Mutations of a minibinder directed at a DinB family protein

The target was a DinB family protein from a Chloroflexota bacterium.

Target sequence: MSEASRLVQMTDQLLSEILNSLTDMSKETLNMDLDIPEVNSLYVLARHVLGSVEEWGLYFGTGHQVQRDRDSEFKASGEINELIEYKNSWMPLLHERASNIDDSQLNNDSWRPEPGISIGDALLHTVDHTAVHLGHLQLTKQLIEHQAIRTIRRL

Starting binder sequence: MKFTKKEIEELLEAAEELTKEKRKYYIKQAKKYKNQPRASKILIQIANSWEQSYKKLKKILNS

Co-folded model of the target and the binder:
């Protein structure tokens, strides 16, 4: 297995862990605003990391251009199936394109418009960024579960 | 939304335990991939990122 394919596999596994941890949550719990500065809802965290992997992995890392509205990710709400369907709409293509990247190409410039980031760096970013958000999400989940706030209405 | 001091202690204890388990897991995985240097390096970085996430949560809840 090439190093590019390994990094994509790791990112996919981390994303799956994020989404699997959310599958049993009500829409209300998933979108709960804890009203704590710098603490995003579980939905926003998951939506943001998916958008980042699509951009940094699929686009910057493998050259398949995407359009991303990063600011909208932090205002999003929805249901878990929307996130699963979103991931599934591009993750197979990411695996396919990564399988065509030889280890010798990892130091080549990525497709990011700004210079200075290699293909390998872009794929490393997806693993690192996803892992950070998995940690934030799991710890946020503990806050929500401890409060037993499944019955608290938003605003 | 307010947590009591005892609730904060319990939350941080649970978070610390989870963090220790995830760090141990990713350090162990990094040893399996010594012949793939980017994969091995990033698994160590993932282990460290769990520690940083715990420290951030601790700071937020104690502020």
């Amino acid at each position: 297995m090439s190093e590019a394919s390994r990094l994509v596999q790791m990112t996919d596994q981390l994303l799956s862990e994020i989404l699997n941890s959310l599958t049993d949550m009500s829409k209300e719990t998933l979108n709960m605003d804890l009203d704590i500065p710098e603490v995003n809802s579980l939905y926003v965290l998951a939506r943001h990391v998916l958008g980042s992997v699509e951009e940094w992995g699929l686009y910057f890392g493998t050259g398949h251009q995407v359009q991303r509205d990063r600011d909208s990710e932090f205002k999003a709400s929805g249901e878990i199936n929307e996130l699963i369907e979103y991931k599934n709409s591009w993750m197979p293509l990411l695996h396919e394109r990564a399988s065509n990247i030889d280890d010798s190409q990892l130091n080549n410039d990525s497709w990011r418009p700004e210079p200075g980031i290699s293909i390998g760096d872009a794929l490393l970013h997806t693993v690192d960024h996803t892992a950070v958000h998995l940690g934030h999400l799991q710890l946020t989940k503990q806050l929500i579960e401890h409060q037993a706030i499944r019955t608290i209405r938003r605003l | 939304m307010k947590f009591t001091k005892k609730e904060i202690e319990e939350l941080l204890e649970a978070a610390e335990e989870l963090t220790k388990e995830k760090r141990k897991y990713y350090i162990k995985q990094a040893k399996k991939y010594k012949n793939q240097p980017r994969a091995s390096k990033i698994l160590i970085q993932i282990a460290n990122s769990w520690e940083q996430s715990y420290k951030k949560l601790k700071k937020i809840l104690n502020s």

All structures and binding effects described here were predicted by computation, and none was measured in the laboratory.

1. The first mutant carried L11→S, in the binder's first helix. The starting design, which served as the reference, could not be placed reliably on the target, so L11 had no assignable partners. With L11→S in place, the binder was predicted to bind about as well as before. S11 was modelled against target L143, with a hydrogen bond to target H146, but these contacts brought no clear advantage and the mutation was not kept.

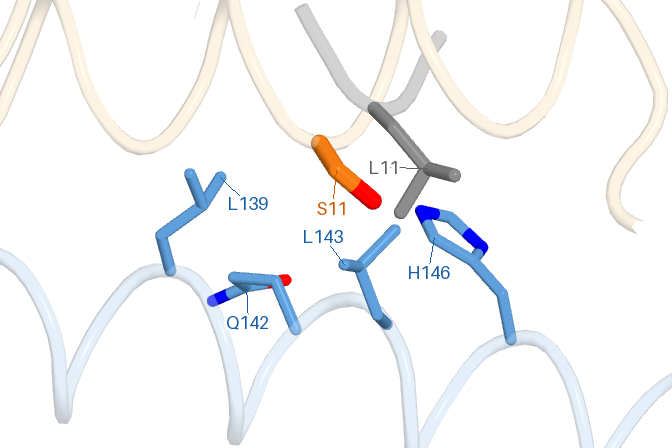
L11→S beside target L139, Q142, L143 and H146, with the old side chain in gray, the new one in orange and target residues in blue. Each close-up shows one of several predicted models, with close polar atoms joined by dashes; the text counts only contacts that most of the models share.

2. Y26→E + I42→L put an acid in place of an aromatic residue in the first helix and exchanged one bulky aliphatic residue for another in the second. The contacts of both original residues were undefined. The mutant's predicted binding fell short of the reference. It too lacked a dependable pose, so no contact could account for the decline, and both mutations were dropped.

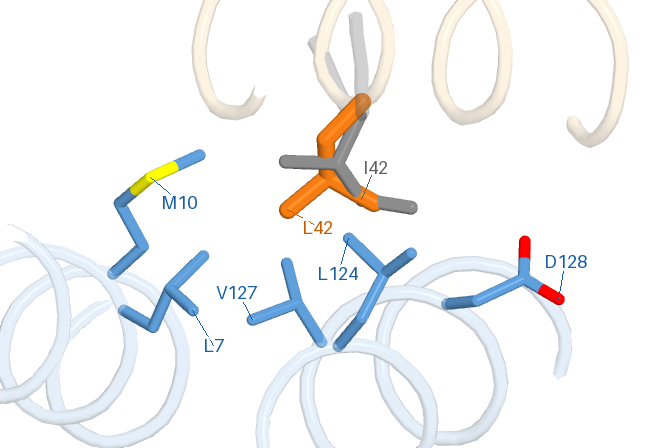
I42→L with target L7, M10, L124, V127 and D128.

3. Y33→L + I46→K removed an aromatic ring from the first helix and added a positive charge to the second, again at positions without known partners. The pair left the binder's computed hold on the target looser. The binding mode remained uncertain. A lysine is costly to bury, which may have mattered, but the two effects could not be separated. The starting design remained the reference.

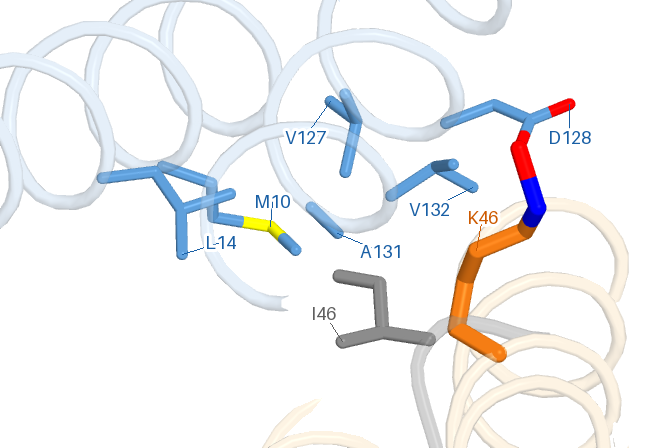
I46→K with target M10, L14, V127, D128, A131 and V132.

4. I42→A shortened a second-helix side chain, still without assigned contacts, to a methyl group. With this mutation, the predicted association improved greatly. The binder now took up a well-defined position, with A42 resting on target V127. The likely explanation was that isoleucine had been too large for the helix to lie close against this hydrophobic part of the target, consistent with the lack of a clear pose when leucine stood there. The mutant became the reference.

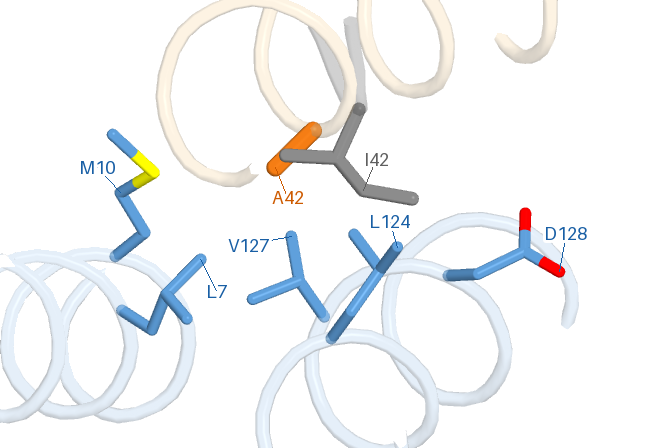
I42→A with target L7, M10, L124, V127 and D128.

5. E7→F + A39→E altered both helices. Binder E7 had only grazed target H146, whereas A39 had packed against target R6 and formed a backbone hydrogen bond to target E3. With the pair in place, the binder was predicted to bind far more weakly, and it no longer had a reliable pose. A glutamate at position 39 may have been crowded, or repelled by target E3, although a contribution from F7 could not be excluded. Neither was retained.

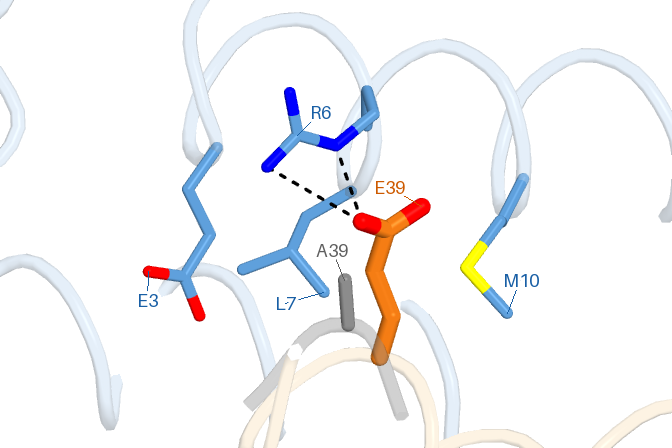
A39→E with target E3, R6, L7 and M10.

6. A39→V + I46→V enlarged one second-helix residue and shortened another. A39 had lain against target E3 and R6, and I46 against target L14, V127 and A131. The mutant's computed binding paralleled that of the reference. V39 kept the backbone hydrogen bond and packed on target E3, R6 and L7, while V46 touched only target A131. Binder R38 also gained packing on target E3 and L106, and A42 on target M10. Gains and losses may have cancelled, or both may have been small. The reference was unchanged.

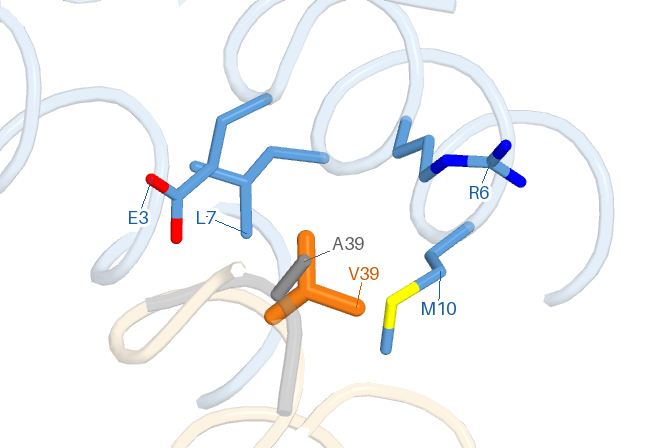
A39→V with target E3, R6, L7 and M10.

7. A39→H placed an imidazole ring where alanine had met target E3 and R6. This left the predicted hold on the target much looser. H39 had the same partners as alanine, and binder Y33 lost its packing on target R6, while binder R38, A42 and K56 gained contacts with target E3, M10 and H136, respectively. These changes did not readily explain so large a decline. Since valine had been accommodated, the site plausibly suited a compact nonpolar group better than a larger polar ring. The mutation was discarded.

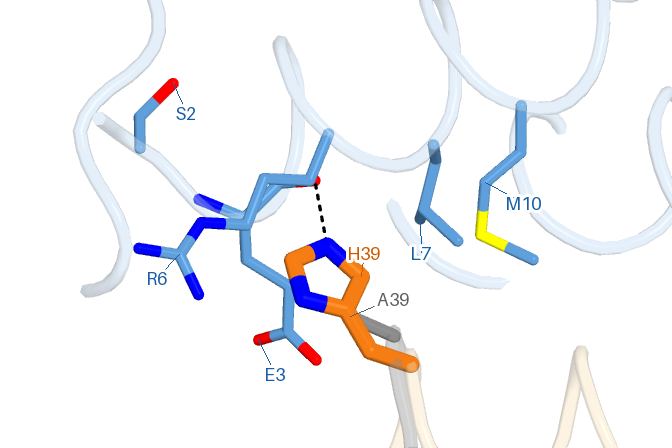
A39→H with target S2, E3, R6, L7 and M10.

8. L11→F + A42→M added bulk to both helices, where L11 had touched target Q142 and A42 target V127. With these mutations, the modelled association deteriorated sharply. F11 spread over target L139, Q142 and L143, and M42 over target M10, L124, V127 and D128. Binder R38 gained a salt bridge to target E3 but lost its backbone hydrogen bond to that residue, and binder Q36 lost contact with target M1 and E3. Methionine may have wedged the helix out of position despite touching more of the target, though its effect was not isolated from that of F11. The pair was not kept.

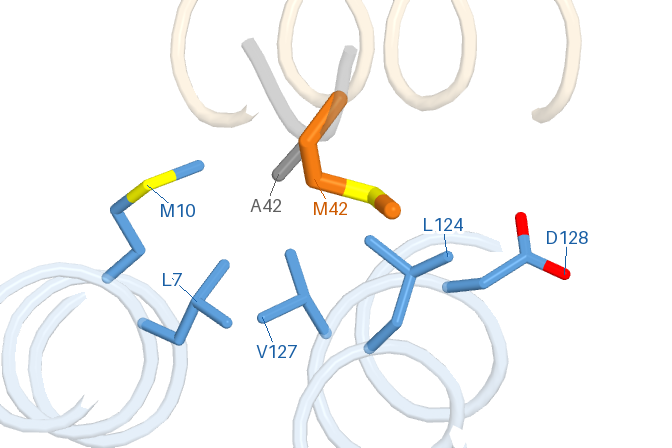
A42→M with target L7, M10, L124, V127 and D128.

9. L18→Y + A42→E changed a first-helix leucine that had no persistent target contact, together with the alanine on target V127. With both in place, the binder was expected to bind much less well, and no trustworthy pose emerged. Glutamate would have brought both bulk and charge to a tight, largely hydrophobic site near target D128, a plausible cause, although Y18 might also have disturbed the binder's own packing. Neither mutation was carried forward.

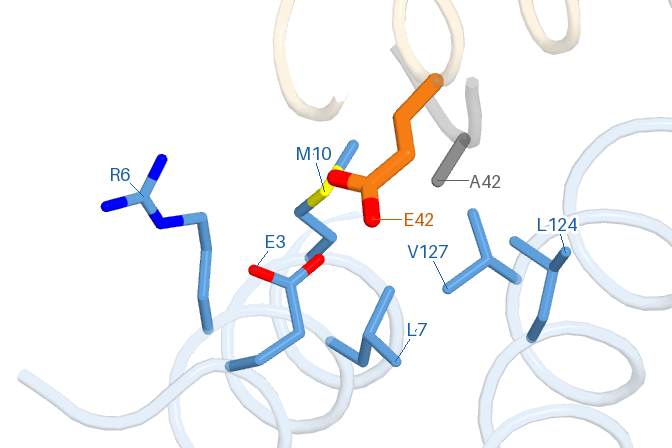
A42→E with target E3, R6, L7, M10, L124 and V127.

10. A39→V + L43→N changed residues one turn apart in the second helix. A39 had contacted target E3 and R6, and L43 had packed on target M10. The mutant's predicted binding surpassed that of the reference. V39 again extended to target L7, while N43 only brushed target M10. Binder A42 now packed on that methionine, R38 reached target L7, and S49 formed a hydrogen bond to the backbone of target A131. Valine may have filled spare room while the loss of leucine let the helix settle, but neither mutation was tested alone. Both entered the reference.

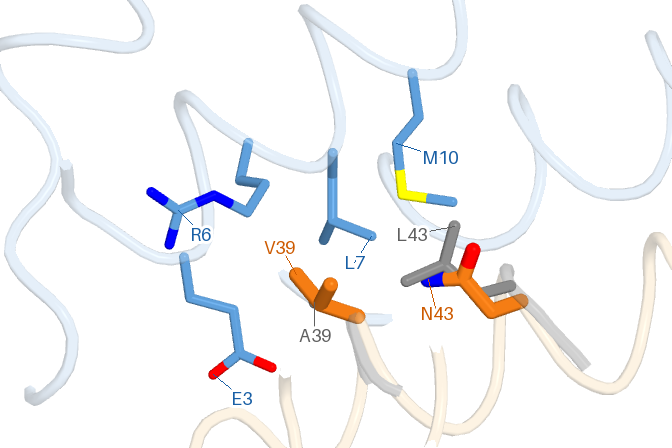
A39→V + L43→N with target E3, R6, L7 and M10.

11. E7→Y + R38→L removed two charges. Binder E7 had formed a salt bridge with target R150. R38, early in the second helix, had formed a salt bridge with target D121, hydrogen-bonded to target N107 and, through its backbone, to E3, and packed on target L7, L106 and G120. The pair left the computed hold about as it was. Y7 lay on target H146, and L38 kept the backbone bond and the packing, adding target E3 to the latter. Binder Q45 also reached target L124. Nonpolar contact may have compensated for the lost charge pairs. The reference was retained.

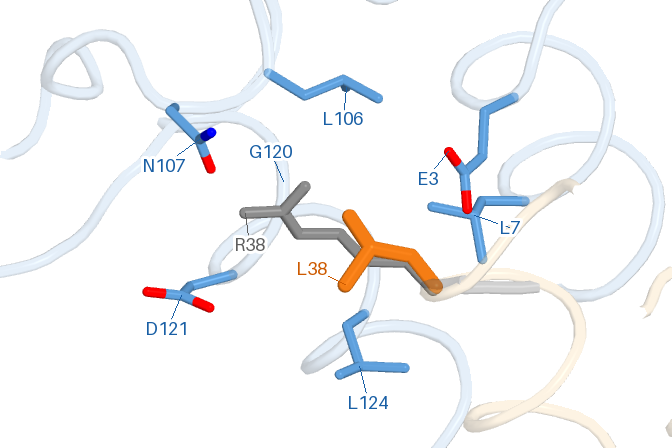
R38→L with target E3, L7, L106, N107, G120, D121 and L124.

12. A15→S + I46→V combined a first-helix position that had no steady target contact with the isoleucine lying on target L14, V127 and A131. With this pair, the predicted association improved. S15 likewise stayed clear of the target, V46 retained target L14 and A131, and binder N43 packed more fully on target M10. A shorter residue at 46 may have allowed a closer fit. However, I46→V had given no net gain in mutant 6, so the benefit could have depended on N43 or come indirectly from S15. This mutant became the reference.

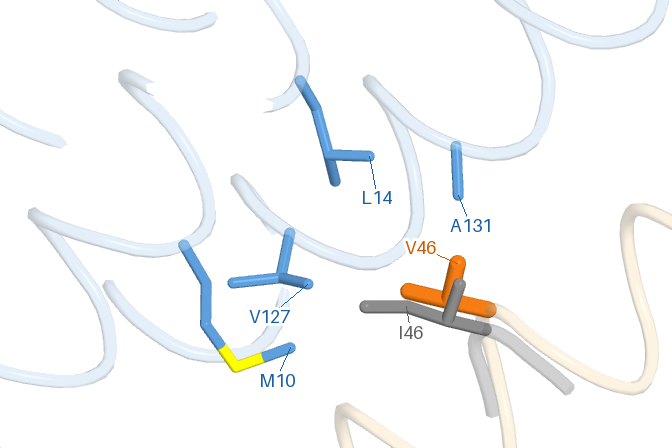
I46→V with target M10, L14, V127 and A131.

13. E7→D shortened the first-helix acid that had formed salt bridges with target R150 and R153. With it in place, the binder was predicted to bind about equally well. D7 reached neither arginine and only grazed target H146. Binder L11 gained contact with target Q142, and K56 lost contact with target L139. The salt bridges apparently contributed little, as is common for solvent-exposed ion pairs. E7 was kept.

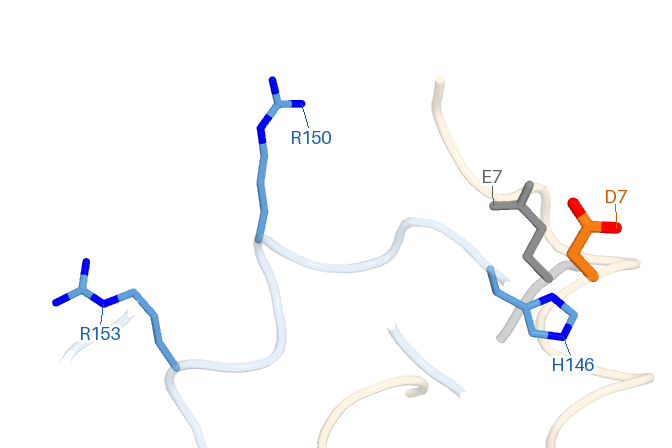
E7→D with target H146, R150 and R153.

14. K6→E + K56→L reversed a first-helix charge that had no lasting target contact and replaced a second-helix lysine that packed on target L139. The mutant's computed binding matched the reference. E6 made no stable contact either, and L56 packed on the same target leucine. That contact probably relied on the hydrocarbon part of lysine, which leucine could replace. The mutations were not adopted.

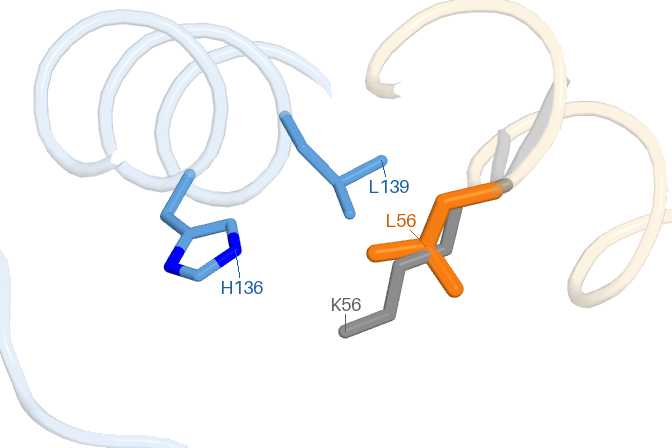
K56→L with target H136 and L139.

15. F3→N + Y26→Q made two aromatic residues polar. F3, in the binder's N-terminal loop, had packed on target H146, and Y26, in the first helix, had just reached target L14. The mutations left the predicted hold essentially unchanged. Neither new residue engaged the target steadily. Binder S15 and S53 gained hydrogen bonds to target Q142 and the G135 backbone, respectively, and I60 met target L143, while R38 and S49 lost theirs to target S118 and the A131 backbone. The rings thus seemed dispensable, perhaps because other contacts adjusted. The reference stood.

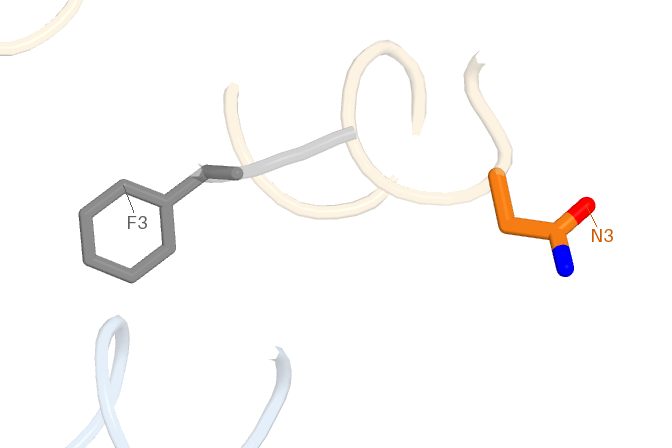
F3→N, with the old binder overlaid on the new pose and no target residue near enough to be drawn.

16. L11→I + R38→L changed the leucine on target H146 and the arginine that had bonded to target E3, N107, S118 and D121 and packed on target L7 and G120. With these mutations, the modelled association held steady. I11 stayed on target H146, and L38 kept the backbone bond to target E3 while packing on target L7, L106 and G120. Binder M1 and Q45 gained target I36 and L124, respectively, and K56 lost target L139. As in mutant 11, the arginine's polar bonds appeared replaceable by packing. Neither mutation was kept.

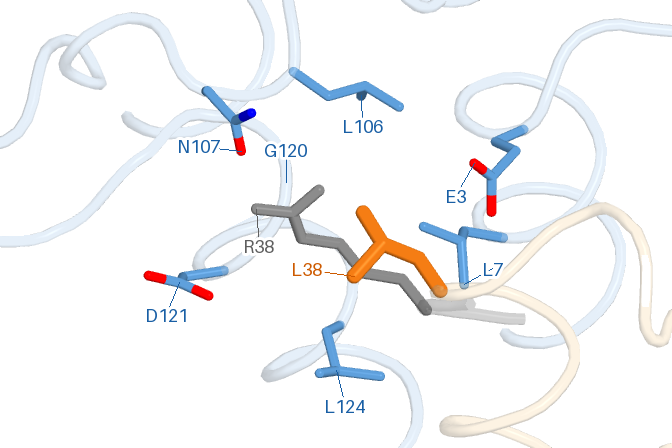
R38→L with target E3, L7, L106, N107, G120, D121 and L124.

17. K22→L + S49→T altered one residue in each helix. K22 had formed a salt bridge with target E17, and S49 had packed on target A131 and hydrogen-bonded to the backbone of target A131 and V132. With both mutations in place, the binder was predicted to bind less well. L22 made no steady target contact, and T49 packed on target A131 and V132 without the hydrogen bonds. Binder L11 gained target Q142, and K56 shifted from target L139 to H136. The lost salt bridge, the lost hydrogen bonds or threonine's extra methyl group could each have been responsible. The pair was rejected.

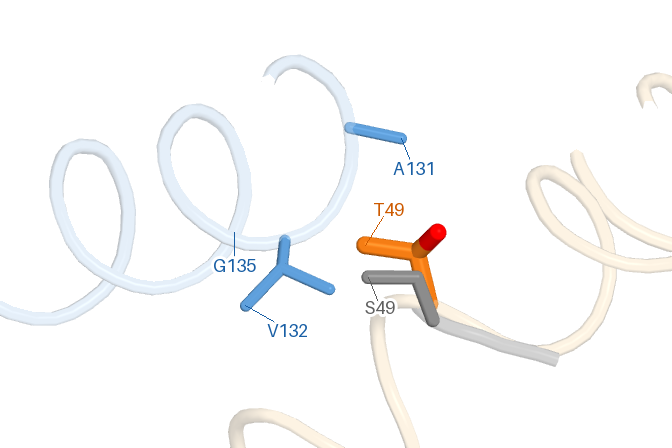
S49→T with target A131, V132 and G135.

The best design overall was mutant 12, which carried A15→S + A39→V + I42→A + L43→N + I46→V. Its interface was modelled with confidence, and its predicted binding was far better than that of the starting design.

Final binder sequence: MKFTKKEIEELLEASEELTKEKRKYYIKQAKKYKNQPRVSKANIQVANSWEQSYKKLKKILNS

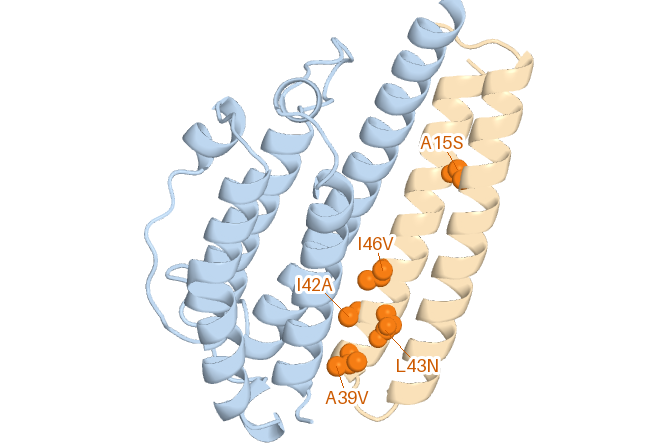
The final complex, with the target in pale blue, the binder in pale orange and side chains that differ from the start as orange spheres.

The predictions favored a binder whose second helix lay close along the target's helices and presented small side chains to them. The clearest preference was for alanine at binder position 42, against target M10 and V127. Position 39, against target E3, R6 and L7, suited alanine or valine, and position 46, against target L14 and A131, suited valine or isoleucine. Asparagine at 43 on target M10 accompanied a predicted gain. Farther along, binder S49 bonded to the target backbone, W50 met target Q138, S53 met target G135, and K56, L57 and I60 covered target L139.

The edges were more permissive. Binder position 38 accepted arginine or leucine, and changes at 3, 6, 7 and 56 could be made with little predicted effect. The predictions argued against bulky or charged residues at 42, histidine at 39, and, less certainly, glutamate at 39, lysine at 46 and replacing K22 and S49 together. On this target they favored a close fit at the center of the second helix over larger side chains that merely touched more surface.